Designing a minibinder against phosphonoformate cytidylyltransferase

A leucine in a helix of phosphonoformate cytidylyltransferase, from Streptomyces viridochromogenes, lies where two helices of a 67-residue minibinder meet the enzyme. The structures and binding changes described here come from a computational model, not from experiment.

Target sequence: MSAEQIAGTGVIHGRFQPLHLGHLEYLLAGAERCRTLVVGITNPDPWTTTEETTDPERGLPESNPCTFYERYLMVEGALTEAGVSHERLRIVPFPHSFPERLAHYAPADARYFVTVYDDWGDAKLDRFHALGLRTEVMWRRTDKPVSGGRVRRSIAEGQPWEHLVPPAVARVVKECGIDERIRA

Starting binder: MPFRRFRRQLLEQVNRFFERFRTSDDDERRREAADIFRIAARLLRRVSRNDENIERLLRRRARAIER

Backbone model:
Amino acid sequence: MSAEQIAGTGVIHGRFQPLHLGHLEYLLAGAERCRTLVVGITNPDPWTTTEETTDPERGLPESNPCTFYERYLMVEGALTEAGVSHERLRIVPFPHSFPERLAHYAPADARYFVTVYDDWGDAKLDRFHALGLRTEVMWRRTDKPVSGGRVRRSIAEGQPWEHLVPPAVARVVKECGIDERIRA
Amino acid sequence: MPFRRFRRQLLEQVNRFFERFRTSDDDERRREAADIFRIAARLLRRVSRNDENIERLLRRRARAIER
């Protein structure tokens, strides 16, 4: 395997409210492109929820039912059950609002993997590029078959939802009572 | 191997949804099922390396849902 195609450290970030199958595809694609994958969980502190995104809905409590630790368990469980060894993973808070602080949580010289589905993804690329971060676009697609909102709405409405998430995530949702929390 | 358990559990999850909605007249539900099978096929390709039978099955189910 050629080492020049693989980054030493790759960075992917997401909200994971909860982690769903679309996220897992993205995370596995990143894991294939680096030796160490840093997974940044955004919105680690509810008092700073609006700074990486301008979408006010993403900051609402009902849009963020999962704690940081629950999302840590989701990322860890989903990737390890899919075969990514623990030794290759670093799971960190990601203060999306303060790009200059990224070196506190991930190496600044890492390769930042991005997928683009809409103008928000392009804006993120522009922001990262303006900061001198090394980025790699893994794909551009217009179809987004799963979203965190779709999962949360299905739970809230009593509709089937387990097919939308990795098996480890379904277990975390049920064991931590996240599904009950959403319905309350 | 953890891949075999993951593969089995993922297939069970998506197949339950498929069986519930495979004959639905609801186009949105059928499209969701097809999209989920396509994601599952891509995921299993990444973790299995050489599981053509399962990939073929999932692609066939996605096409069948759309027709």

That leucine is the target's Leu21, touched by Leu10 from the binder's first helix and by Ile39 and Leu43 from its second. Each variant is built on, and compared with, the best design so far, called the reference.

Variant 1. Changing binder Phe6 to Leu and Arg46 to Tyr is predicted to be strongly deleterious. In the reference, Phe6 lies against target Leu24, Glu81, Ala82 and Pro167, while Arg46 forms a salt bridge with target Glu32. The variant has no reliable placement, so its contacts are unknown. Losing the ring, the charge or both could be responsible.

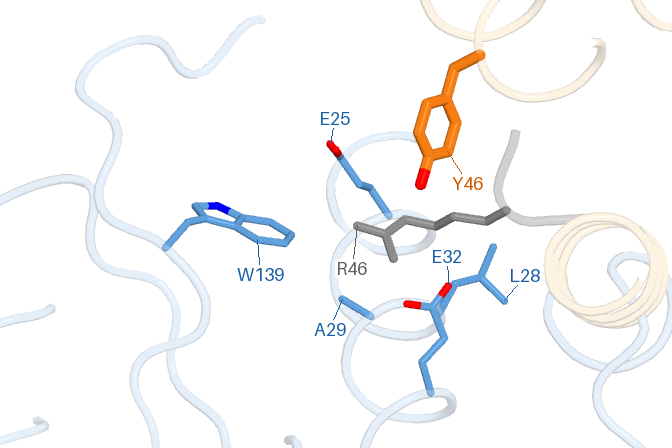
Arg46 to Tyr, overlaid on the reference pose near target Leu28, Ala29 and Glu32, with the old side chain gray, the new one orange and target residues blue. The close-ups each come from a single predicted structure, whose polar contacts are dashed; the text goes by what most predictions agree on, which may be fewer bonds.

Variant 2. Binder Leu43 to Ile is predicted to be beneficial, and this variant becomes the reference. Both side chains touch target Leu21, Leu24 and Glu25. Elsewhere, binder Phe17 gains contact with target Pro160, and binder Gln9 loses a hydrogen bond to target Arg171. Isoleucine branches closer to the backbone and may fit this patch better, though the contacts alone do not explain the gain.

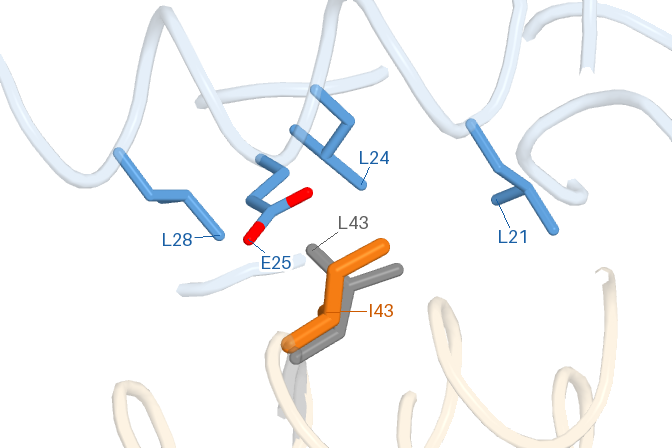
Leu43 to Ile, with target Leu21, Leu24, Glu25 and Leu28.

Variant 3. Together, binder Gln9 to Lys and Asp35 to Phe are predicted to be neutral, so the reference stays. Lys9 keeps the contact with target Pro167, and Phe35 reaches beyond target Pro145 to Asp143 and Lys144. Other packing shifts, and the binder's hydrogen bonds to target Gln159 and His163 disappear, perhaps offsetting the added surface.

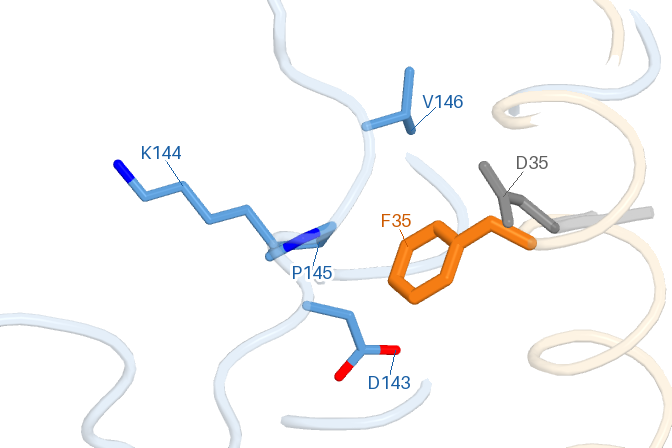
Asp35 to Phe, with target Asp143, Lys144, Pro145 and Val146.

Variant 4. Binder Arg20 to Ile with Glu32 to Leu is predicted to be strongly deleterious. Arg20 rests on target Pro160 in the reference, and binder Glu32 hydrogen-bonds to target His163 and touches Leu164. The model cannot place the variant with confidence. Hydrophobic replacements may suit this partly polar region poorly, but the two effects cannot be separated.

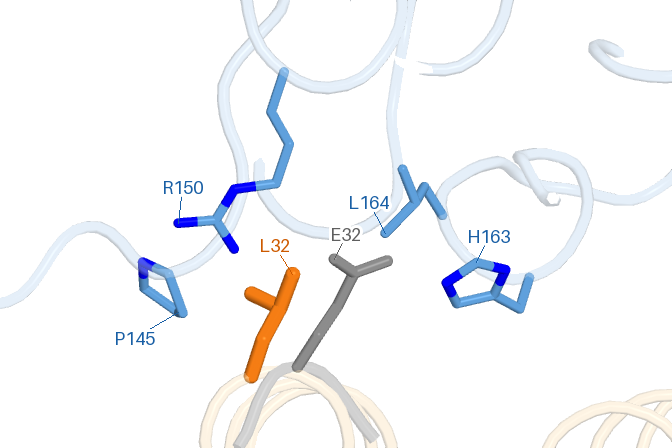
Glu32 to Leu, overlaid on the reference pose near target Arg150, His163 and Leu164.

Variant 5. The pairing of binder Phe6 to Gln and Phe21 to Tyr is predicted to be strongly deleterious. Again no dependable pose emerges. Glutamine puts a polar amide where a ring lay between target Leu24 and Pro167, and tyrosine adds a hydroxyl to a ring that touched target Pro160. Either could disturb nonpolar packing.

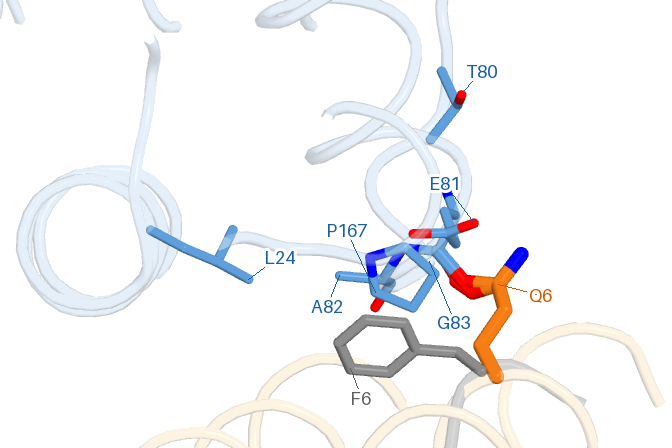
Phe6 to Gln, with target Leu24, Glu81, Ala82 and Pro167.

Variant 6. Shortening binder Glu32 to Asp and Asp35 to Ala is predicted to be neutral, and neither is kept. Asp32 trades contacts with target His163 and Leu164 for a salt bridge to target Arg150, which binder Glu28 also joins. Ala35 gives up the contact with target Pro145. An acid at position 32 seems able to find either of two partners.

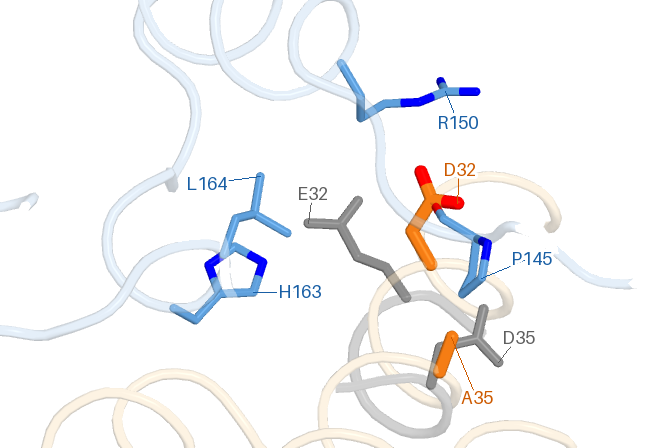
Glu32 to Asp and Asp35 to Ala, with target Pro145, Arg150, His163 and Leu164.

Variant 7. On its own, binder Gln13 to Leu is predicted to be deleterious. The glutamine hydrogen-bonds to the backbone of target Glu162 and Val165 and leans on Pro167. Leucine touches target Glu162 and His163, but its side chain cannot form hydrogen bonds. The likely cost is leaving those backbone groups without their partner.

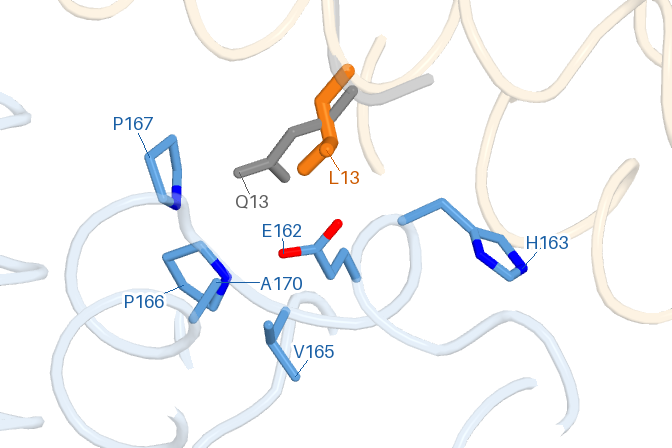
Gln13 to Leu, with target Glu162, His163, Val165 and Pro167.

Variant 8. Changing binder Phe6 to His while returning Ile43 to Leu is predicted to be strongly deleterious, and leaves the pose uncertain. The reversal undoes the gain of variant 2, but the starting design sits against target Leu21, Leu24 and Glu25 with leucine there. Suspicion therefore falls more on histidine, a smaller and more polar ring than phenylalanine.

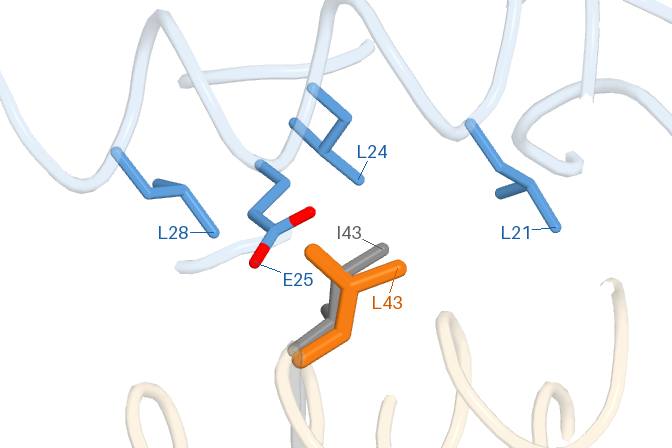
Ile43 to Leu, with target Leu21, Leu24, Glu25 and Leu28.

Variant 9. The single change of binder Leu10 to Asp is predicted to be strongly deleterious. Leu10 meets target Leu21 in the reference, whereas the variant finds no convincing position. Aspartate probably brings a charge into a hydrophobic contact, where shedding its water is costly.

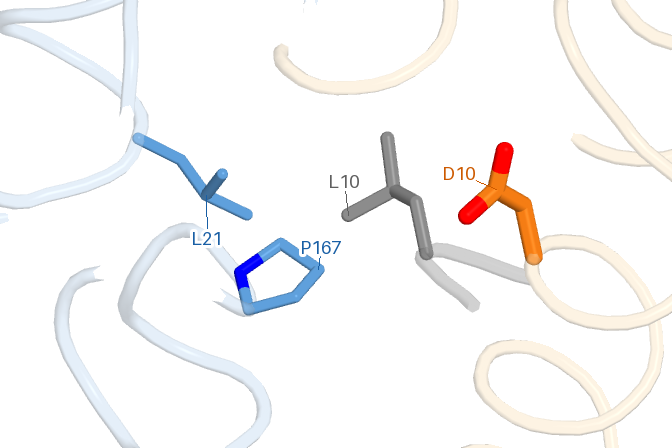
Leu10 to Asp, overlaid on the reference pose near target Leu21 and Pro167.

Variant 10. Binder Arg46 to Asn is predicted to be deleterious. Arginine lies along target Ala29 and pairs with target Glu32, while the short, uncharged asparagine only grazes that glutamate. The salt bridge and packing appear to outweigh any repulsion from nearby target Arg33.

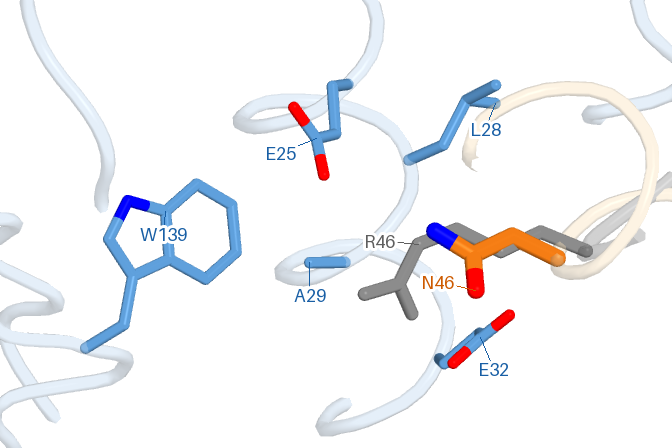
Arg46 to Asn, with target Leu28, Ala29 and Glu32.

Variant 11. Combining binder Arg29 to Lys with Ile39 to Leu is predicted to be beneficial, and both enter the reference. Lys29 loses the hydrogen bond to target Gln159 and has no lasting target contact. Leu39 keeps target Leu21 and Pro145 and adds Glu25. That wider packing is a plausible source of the gain, although neither change is tested alone.

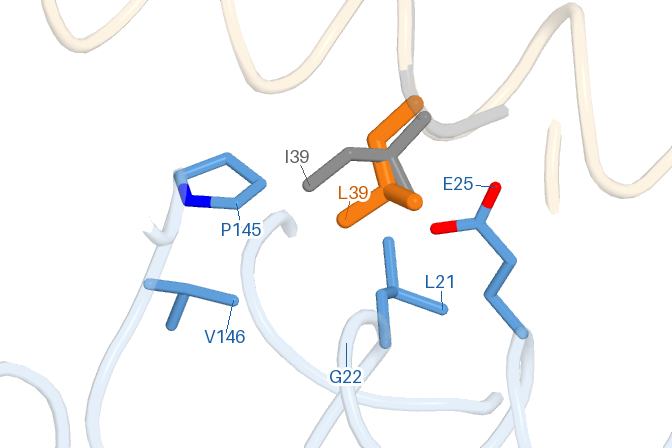
Ile39 to Leu, with target Leu21, Glu25 and Pro145.

Variant 12. Binder Ile36 to Leu with Ala40 to Arg is predicted to be strongly deleterious. Ile36 sits against target Val146, His163 and Leu164, which Leu36 only brushes. Unlike alanine, Arg40 reaches target Leu21 and His163, hydrogen-bonding to the latter's backbone. Meanwhile binder Leu10 loses target Leu21, and binder Gln13 loses Val165 and Pro167. The bulky arginine may displace these contacts, or the leucine may fit poorly.

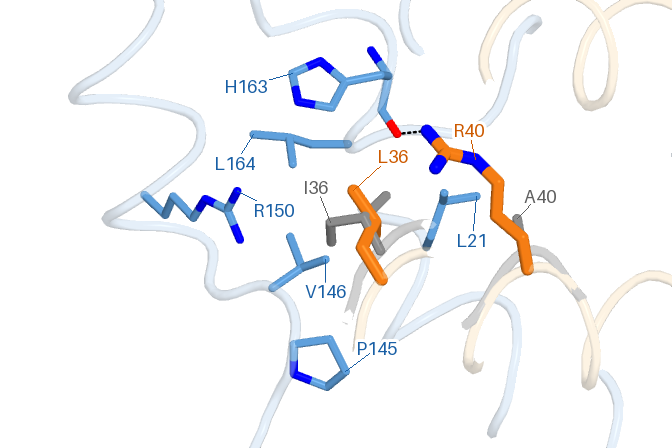
Ile36 to Leu and Ala40 to Arg, with target Leu21, Val146, His163 and Leu164.

Variant 13. The combination of binder Phe3 to Leu and Val47 to Thr is predicted to be neutral and is not carried forward. Leu3 keeps target Ala82 but loses Gly83. Thr47 settles against Ala82, where valine made only glancing contact with it and with target Leu28. This edge seems to tolerate modest changes in size and polarity.

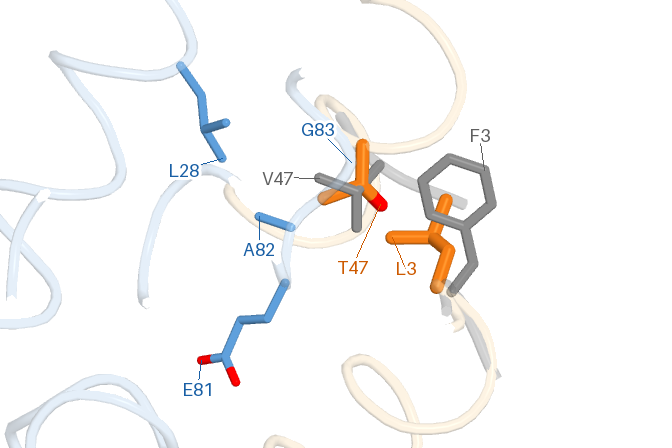
Phe3 to Leu and Val47 to Thr, with target Leu28, Ala82 and Gly83.

Variant 14. Introducing two aromatics, binder Gln9 to Trp and Arg46 to Tyr, is predicted to be strongly deleterious. Trp9 spreads from target Pro167 onto Val165 and Pro166. Tyr46 covers target Leu28, Ala29 and Glu32 but cannot form the salt bridge. Binder Gln13 loses both backbone hydrogen bonds, and binder Leu10 leaves target Leu21. The extra aromatic surface apparently cannot repay these losses.

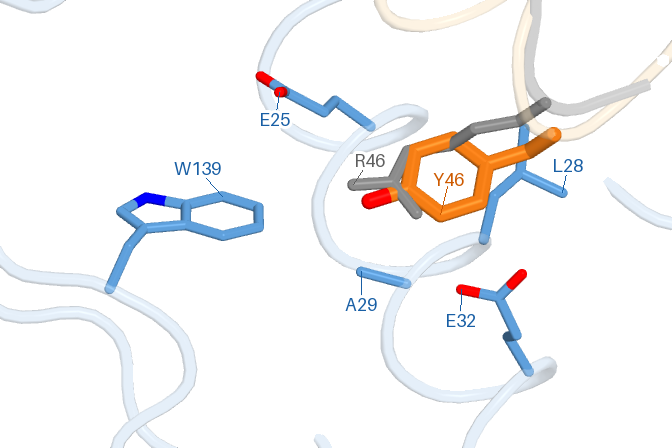
Arg46 to Tyr, with target Leu28, Ala29 and Glu32.

Variant 15. Binder Pro2 to Ala is predicted to be neutral, leaving the reference as it is. Either residue only skims target Glu81, so there is probably little to gain or lose.

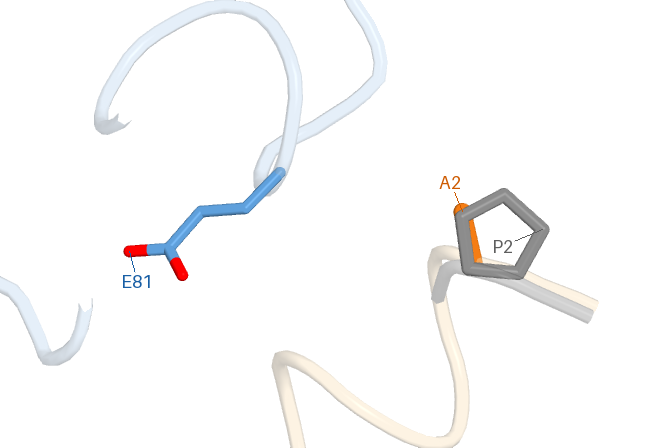
Pro2 to Ala, with target Glu81.

Variant 16. Binder Phe3 to Leu with Arg49 to Pro is predicted to be beneficial, and both are kept. Leu3 again holds target Ala82 and releases Gly83, while loop position 49 has no steady target contact before or after. The contacts do not explain the gain. Proline might stiffen the loop, but no variant isolates it.

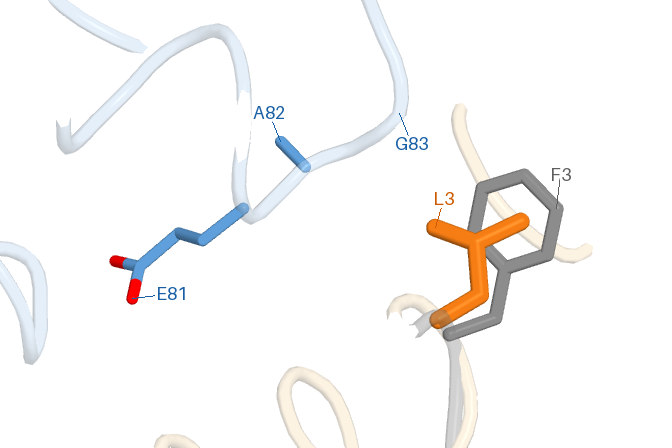
Phe3 to Leu, with target Glu81, Ala82 and Gly83.

Variant 16 is the best design overall, predicted to be far better than the start and with a confidently modelled interface. It carries Phe3 to Leu, Arg29 to Lys, Ile39 to Leu, Leu43 to Ile and Arg49 to Pro.

Final binder: MPLRRFRRQLLEQVNRFFERFRTSDDDEKRREAADIFRLAARILRRVSPNDENIERLLRRRARAIER

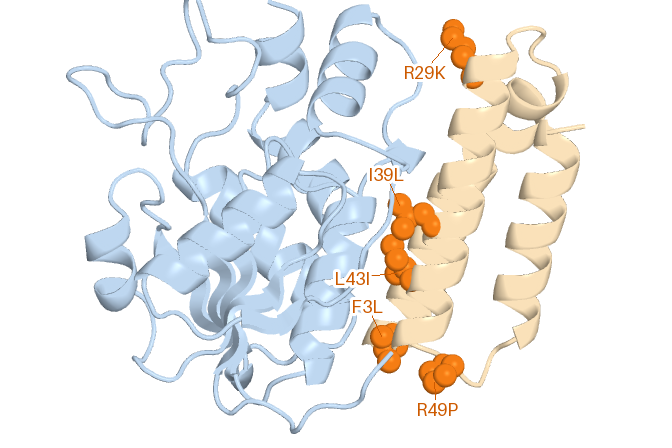
The final complex, with the target pale blue, the binder pale orange and side chains that differ from the start as orange spheres.

Against this target, the predictions favor aliphatic side chains around target Leu21: binder Leu10, Ile43 and, less certainly, Leu39. They also favor keeping binder Phe6 between target Leu24 and Pro167, and binder Ile36 against target Val146, His163 and Leu164, though both are only ever replaced alongside another change.

Among polar contacts, the predictions favor an amide at binder position 13 for the backbone of target Glu162 and Val165, and a long, positive side chain at position 46 for target Glu32. An acid at binder position 32, near target Arg150 and His163, also appears suitable, while positions 2, 35 and 47 seem more forgiving. The predictions argue against a charge at position 10, against losing the polar groups at 13 and 46, and, more tentatively, against bulk at 9 or 40 that disrupts established contacts.